Student: The target is a death-on-curing protein from Pseudonocardiaceae: MTQYLELDDLLYLISAALRQEPKSIVRDWGALESALHRPRSTVFGVDAYVTLDEKAASLLHALARNHPLLDGNKRLAWLAARMFYVYNDHDLRASDARTADTLVREVAEGKHDADRLAEVLRFWVVELQ

The starting nanobody is: QVQLQESGGGLEQPGGSLRLSCATSGVALSDLNPGWYRQAPGKQRELVATFPRPGFPLYADFVEGRFTISRDNAKNTVYLQMNGLRPEDTAVYYCHAFRSNVRIRSSKAYWGQGTQVTVSS

In silico complex, binder last:
Amino acid sequence: MTQYLELDDLLYLISAALRQEPKSIVRDWGALESALHRPRSTVFGVDAYVTLDEKAASLLHALARNHPLLDGNKRLAWLAARMFYVYNDHDLRASDARTADTLVREVAEGKHDADRLAEVLRFWVVELQ
Amino acid sequence: QVQLQESGGGLEQPGGSLRLSCATSGVALSDLNPGWYRQAPGKQRELVATFPRPGFPLYADFVEGRFTISRDNAKNTVYLQMNGLRPEDTAVYYCHAFRSNVRIRSSKAYWGQGTQVTVSS
């Protein structure tokens, strides 16, 4: 059964990783919550994002594209996707930090839709024992 | 009053290992989201490892599988096992914890005083 992030997880990442107070850095709470819930979205009772990689990509894509924070959206997007994988017994391990940064920047610039992003993430996903 | 006390830092050679400990008091560790941060000279303090939920460790990318965070709630202690140490791991390592009040869109952070880790070249 898929383990999804909750709002508490995103606020934790903002506090712990971005070292910002959520109330001072969140620009649009609606946009933040919309991105949070995207991986579990359904259309006529059927999951809009089926695989773990598609669900992770939908989260990363929404956070990077919808600008829920005043700053740090790209870093939040990456960390949230990693957290989602970890909750589901995987991890997202790019070959290096520059490659991960380039991917997330390209997503923020509109160069990857969620489906294509899922394909890229799959190459970096490892299963945890 | 919540207090965090680090120990276990020191001097090590490249490829070596250290185990950091953080004793918590004033609140049960089970009520906290603990983690480890580090600050190298001239750099900003950065996340190393954390537990956003019990049993779910999350690591910074630079850890690359070399460090392991763990917790013993009965002993109110958080650990960081550091293997494969490199000169760039040289920093002051801080124990850190949040009290989980994120439902009210706020959190309270607690910091230890830090313990020095030095990896010689």
């Amino acid at each position: 059964m898929t383990q999804y992030l909750e709002l508490d997880d995103l606020l934790y990442l903002i506090s712990a990783a971005l070292r910002q107070e959520p109330k001072s850095i969140v620009r649009d709470w609606g946009a933040l919550e919309s991105a949070l819930h995207r991986p579990r979205s359904t259309v006529f009772g059927v999951d809009a994002y089926v695989t773990l990689d598609e669900k992770a990509a939908s989260l990363l894509h929404a956070l990077a594209r919808n600008h829920p924070l005043l700053d740090g959206n790209k870093r939040l997007a990456w960390l949230a996707a990693r957290m989602f994988y970890v909750y589901n017994d995987h991890d997202l391990r790019a070959s290096d930090a520059r490659t991960a940064d380039t991917l997330v920047r390209e997503v923020a610039e509109g160069k990857h839709d969620a489906d294509r992003l899922a394909e890229v993430l799959r190459f970096w996903v490892v299963e945890l024992q | 009053q919540v207090q965090l006390q680090e120990s276990g830092g020191g001097l090590e050679q490249p490829g070596g290992s250290l185990r950091l400990s953080c004793a918590t008091s004033g609140v049960a560790l089970s009520d906290l989201n603990p983690g480890w941060y580090r600050q190298a000279p001239g750099k900003q303090r950065e996340l190393v490892a954390t537990f956003p939920r019990p049993g779910f460790p999350l690591y910074a990318d630079f850890v690359e599988g070399r460090f392991t965070i763990s917790r013993d709630n009965a002993k109110n202690t958080v650990y960081l096992q550091m293997n494969g140490l490199r000169p760039e791991d040289t920093a002051v390592y801080y124990c850190h914890a949040f009290r989980s009040n994120v439902r009210i869109r706020s959190s309270k952070a607690y910091w230890g005083q830090g313990t020095q880790v030095t990896v010689s070249s």

With each chain numbered sequentially, not by an antibody scheme, how does the binder sit?

Tutor: All structures and binding effects here are computed, not measured. The binder lies across the target's helices. Its Asn33, Thr50, Pro52 and Phe98 surround target Tyr12. CDR2 covers target Arg82, Val86 and Tyr87, and its Arg53 pairs with target Asp9. In CDR3, Arg105 reaches target Trp29 and Glu33.

Student: What do F56Y and L58M do in CDR2?

Tutor: Predicted binding is greatly improved, and this candidate becomes the working design. Tyr56 rests on target Val86 and Tyr87, as phenylalanine does. Leu58 meets only target Arg82, whereas Met58 adds Met83 and Val86. Flexible methionine may fit this helix better, but neither change is isolated.

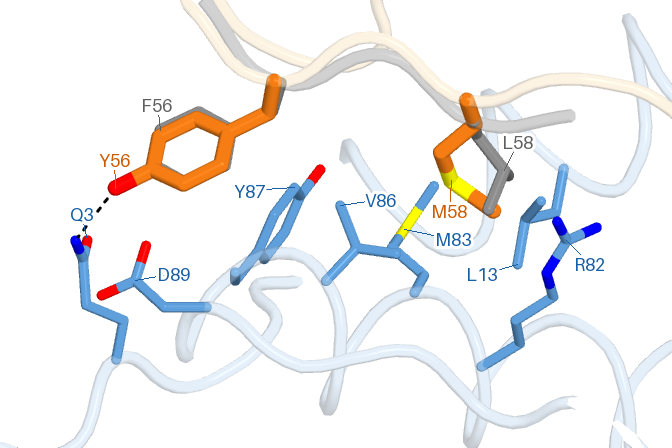
F56Y and L58M near target Arg82, Met83, Val86 and Tyr87, with old side chains gray, new ones orange and target residues blue. Throughout, dashed lines are the polar contacts of just the one model drawn; the text follows the consensus of the predictions, so the two can differ.

Student: And M58W with F98A?

Tutor: That ranks far lower, with no reliable placement. Tryptophan may crowd the helix that Met58 fits, while alanine removes the ring covering target Leu11, Tyr12 and Ser15.

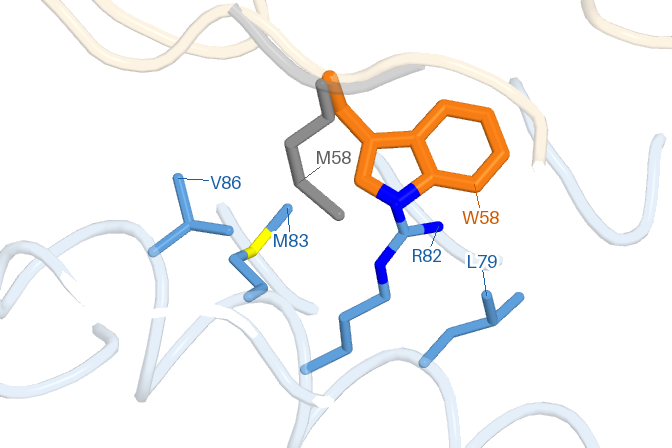
M58W overlaid on the earlier pose, near target Arg82, Met83 and Val86.

Student: What about Y56D and F98L?

Tutor: Predicted affinity decreases sharply, and the binder's position is uncertain. Aspartate would put charge against target Val86 and Tyr87, and leucine lacks Phe98's broad, flat face.

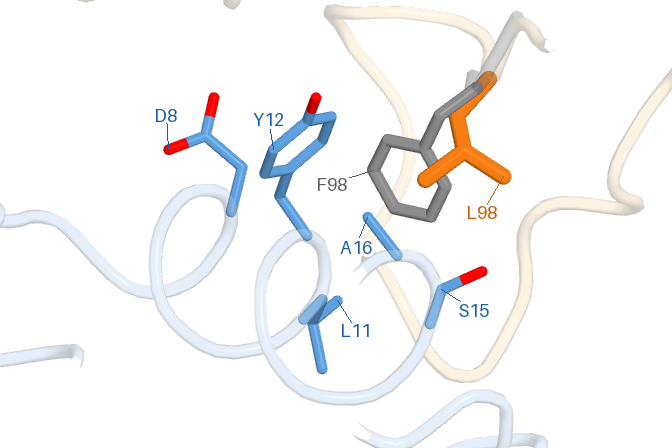
F98L on the earlier pose, beside target Leu11, Tyr12 and Ser15.

Student: F51G with R53V?

Tutor: The pair underperforms badly in silico, without a dependable complex. Binder Phe51 only grazes target Tyr12, but glycine could loosen CDR2. Valine cannot reproduce Arg53's salt bridge to target Asp9 or its hydrogen bond to the target's Tyr4 backbone.

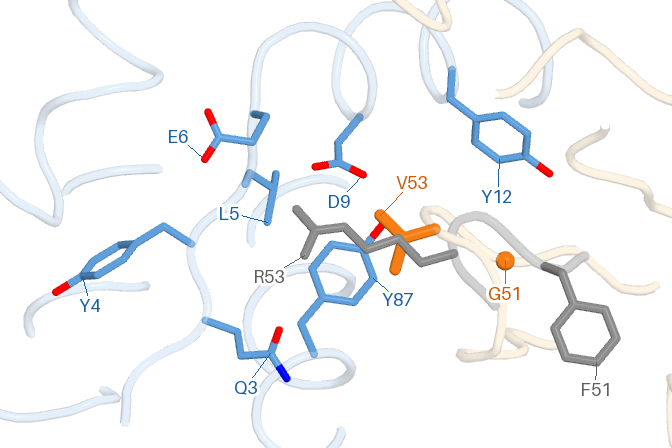
R53V and F51G on the earlier pose, near target Tyr4, Asp9 and Tyr12.

Student: How do R53Y and S106A fare?

Tutor: They rank far lower, with no clear docking. Tyrosine lacks the positive charge that complements target Asp9. Binder Ser106 only brushes the target, so losing Arg53 seems the likelier cause.

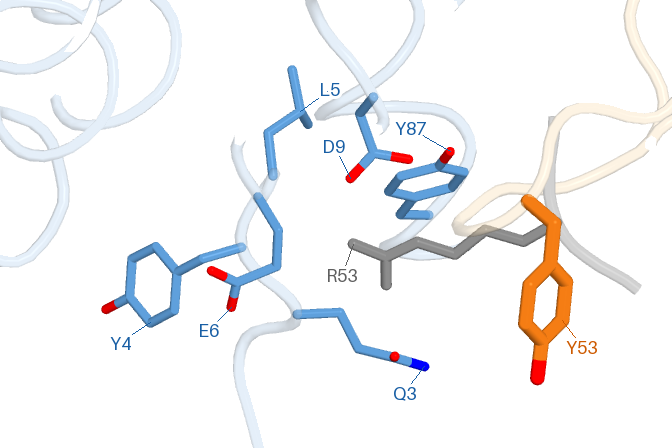
R53Y on the earlier pose, near target Tyr4, Asp9 and Tyr87.

Student: And Y56F with Y59L?

Tutor: Predicted binding is reduced. Phe56 still meets target Val86 and Tyr87, and Leu59 keeps the backbone hydrogen bond to target Arg82, so local contacts don't explain it. Elsewhere, CDR3 shifts, losing packing on target Leu11 and Pro22.

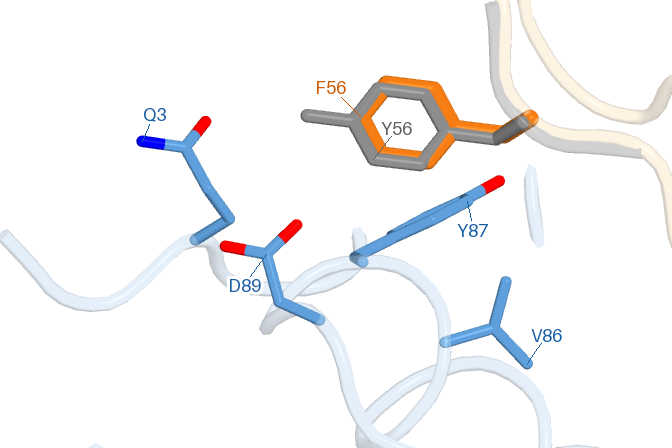
Y56F beside target Val86 and Tyr87.

Student: What happens with R53F and A109S?

Tutor: They are predicted to diminish binding greatly. The binder docks differently, with Phe53 among target Leu13, Leu79, Arg82, Met83 and Val86 instead of at Asp9. The nonpolar ring probably suits arginine's polar site poorly. Neither alanine nor serine at 109 makes steady contact.

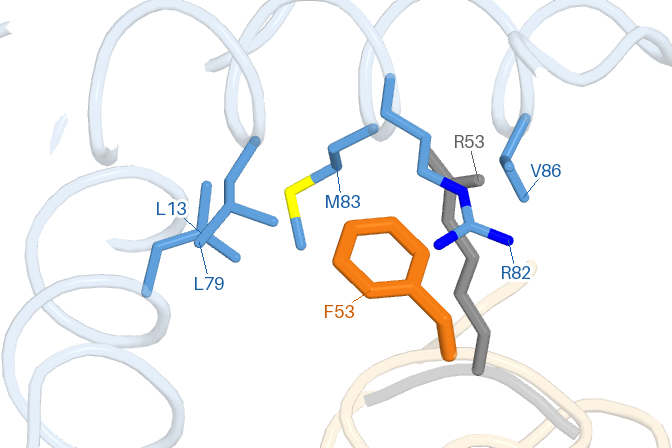
R53F near target Leu13, Leu79 and Met83, with the old binder laid onto the new pose.

Student: T50K and P52Y?

Tutor: This candidate ranks far lower and has no trustworthy placement. Binder Thr50 hydrogen-bonds to target Tyr12, and Pro52 nestles against target Tyr12, Met83 and Tyr87. Larger residues may not fit there.

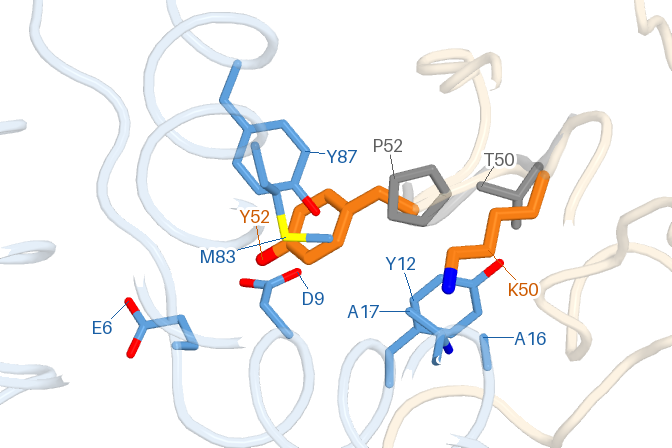
P52Y and T50K on the earlier pose, near target Tyr12, Met83 and Tyr87.

Student: What about N33V with Y56F?

Tutor: Predicted affinity decreases steeply, leaving the arrangement unresolved. The changes remove an amide beside target Tyr12 and a hydroxyl from the ring on target Val86 and Tyr87. Those contacts don't explain so large a drop.

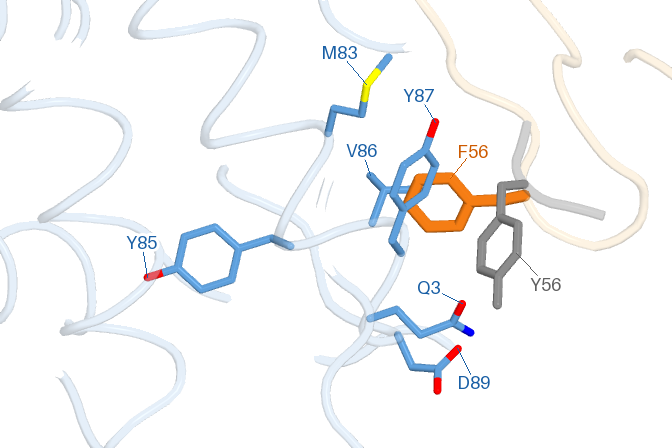
Y56F on the earlier pose, beside target Val86 and Tyr87.

Student: And R53Y with S107F?

Tutor: Predicted binding is greatly reduced, with no settled orientation. The charge facing target Asp9 disappears again, and phenylalanine may be too bulky where binder Ser107 meets target Pro22.

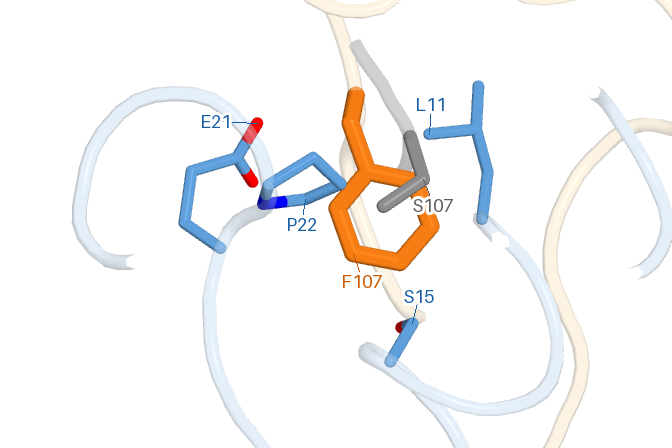
S107F on the earlier pose, near target Ser15 and Pro22.

Student: P52R with R105F?

Tutor: They underperform severely in silico, yielding no convincing complex. Arginine brings bulk and charge to proline's largely nonpolar niche. Phe105 might still lie against target Trp29, but cannot form a salt bridge with target Glu33.

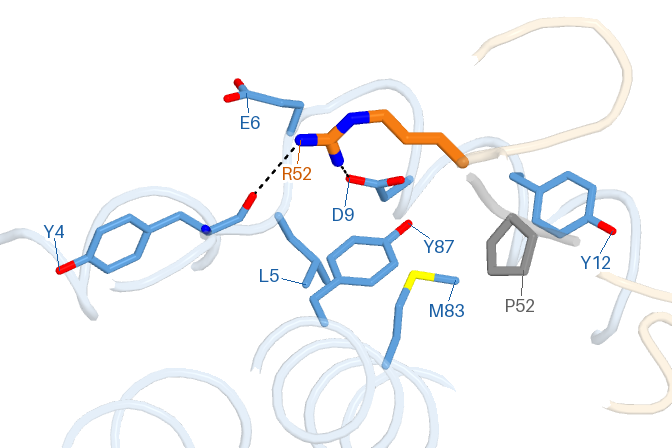
P52R near target Tyr12, Met83 and Tyr87.

Student: How about P57T and A109L?

Tutor: Predicted affinity increases, and both join the working design. Thr57, like proline, only skims target Val86. Leu109 reaches target Ala16, where alanine makes no steady contact. That hydrophobic packing plausibly helps, although other contacts move too: binder His96 shifts from target Ala16 to Tyr12, and binder Asn33 and Ser107 lose packing.

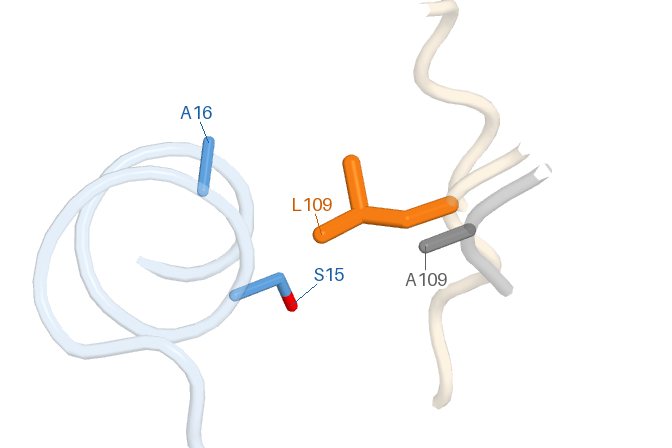
A109L beside target Ser15 and Ala16.

Student: And Y59L with L109E?

Tutor: Predicted binding is essentially unchanged, so the working design stays. Leu59 preserves the backbone bond to target Arg82. Glu109 trades packing on target Ala16 for a salt bridge to target Arg19, while binder Asp61 loses its bridge to Arg82. Gains and losses may cancel.

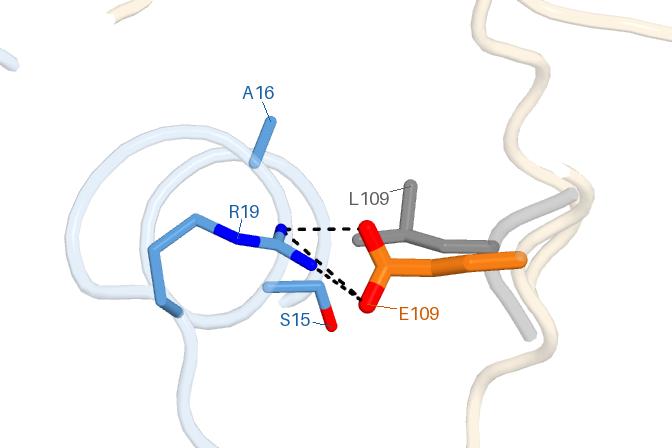
L109E near target Ala16 and Arg19.

Student: What do L32V and N33V do in CDR1?

Tutor: They are predicted to boost binding and are carried forward. Position 32 still makes no steady contact, but Val33 lies against target Tyr12, restoring the packing that Asn33 has lost. Binder Gln44 and the Arg45 backbone gain hydrogen bonds to target Arg19, though CDR3 loses bonds to target Ser15 and Lys23. N33V ranks far lower in its earlier pairing with Y56F, so context seems to matter.

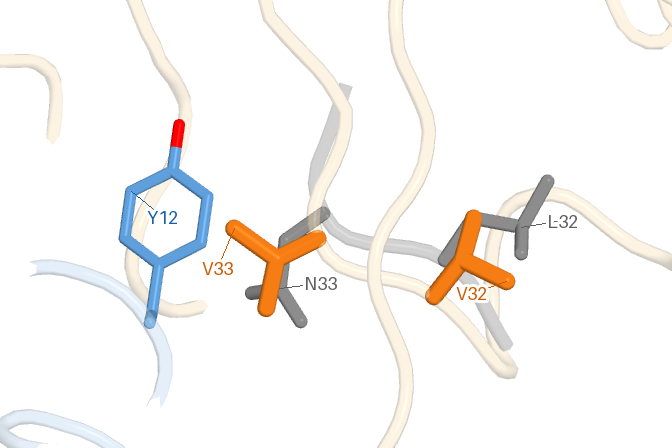
N33V and L32V with target Tyr12.

Student: R53Y with Y56R?

Tutor: That ranks far lower. Arg56 keeps tyrosine's packing, adding a salt bridge to target Asp89 and a hydrogen bond to the target's Val86 backbone. Tyr53 stays on target Tyr87 and bonds to target Gln3, but loses arginine's links to Tyr4 and Asp9. The new bonds apparently cannot compensate.

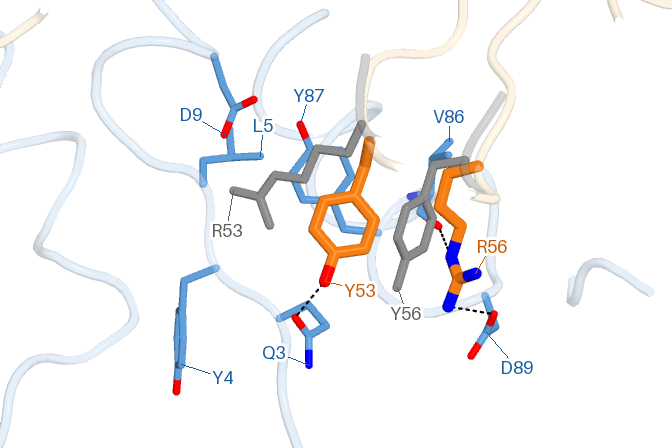
Y56R and R53Y near target Gln3, Asp9, Tyr87 and Asp89.

Student: What about Y59T and F98Y?

Tutor: Predicted affinity decreases. Thr59 retains the backbone bond to target Arg82. Tyr98 keeps phenylalanine's packing and adds hydrogen bonds to target Asp8 and the Tyr12 backbone. CDR3 gains other bonds too, but the framework's bonds to target Arg19 vanish. Burying a hydroxyl costs hydration, which new bonds may not repay.

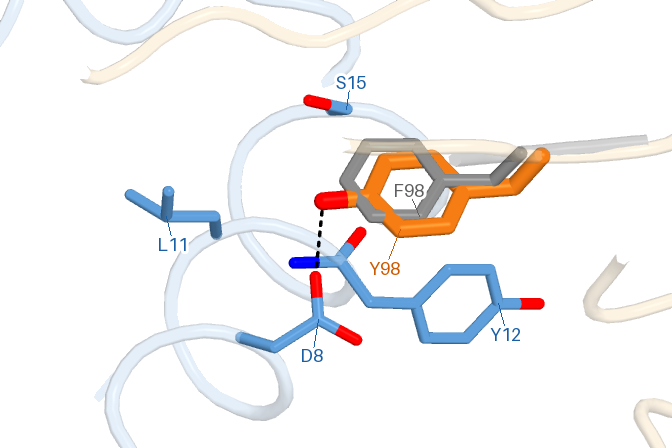
F98Y beside target Asp8, Leu11, Tyr12 and Ser15.

Student: And R53Y with F98K?

Tutor: The candidate underperforms heavily in silico and cannot be placed reliably. It removes the partner of target Asp9 and would bring charged lysine against target Leu11 and Tyr12. Either could be costly.

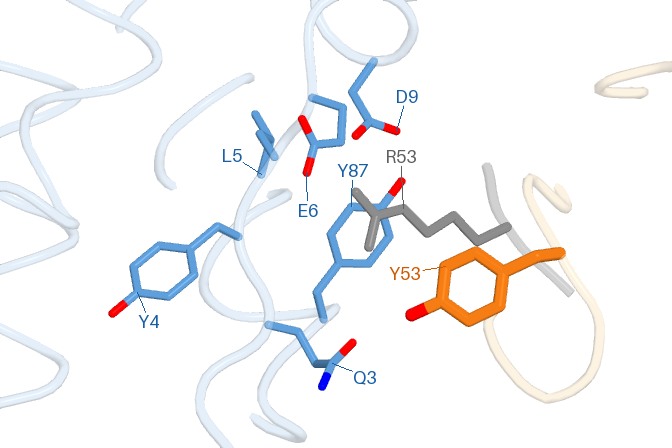
R53Y on the earlier pose, beside target Tyr4, Asp9 and Tyr87.

Student: Which design ranks highest overall?

Tutor: The one carrying L32V, N33V, F56Y, P57T, L58M and A109L, which ranks far higher than the start and has a confidently predicted interface: QVQLQESGGGLEQPGGSLRLSCATSGVALSDVVPGWYRQAPGKQRELVATFPRPGYTMYADFVEGRFTISRDNAKNTVYLQMNGLRPEDTAVYYCHAFRSNVRIRSSKLYWGQGTQVTVSS

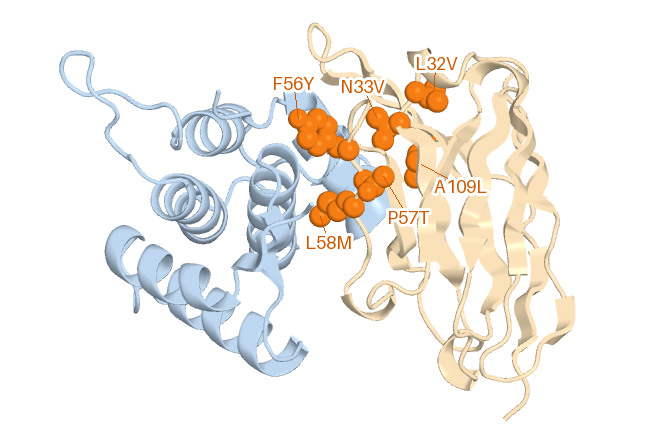
The final complex, with the target pale blue, the binder pale orange and changed side chains as orange spheres.

Student: What does this target want from a binder?

Tutor: The predictions favor Arg53 facing target Asp9 and the Tyr4 backbone, since every candidate replacing it ranks far lower. Around target Tyr12 and Tyr87, they favor compact Val33, Thr50 and Pro52, with aromatic Phe98. Binder Tyr56 and Met58 suit the helix bearing target Val86, and Arg105 complements target Trp29 and Glu33. Binder position 59 bonds through its backbone, while 109 may accept either leucine or glutamate.

Because the changes come in pairs, these individual preferences are inferences. The predictions argue against bulk at binder positions 50 and 52, tryptophan at 58, charge at 56 or 98, and giving up established contacts merely to add hydrogen bonds.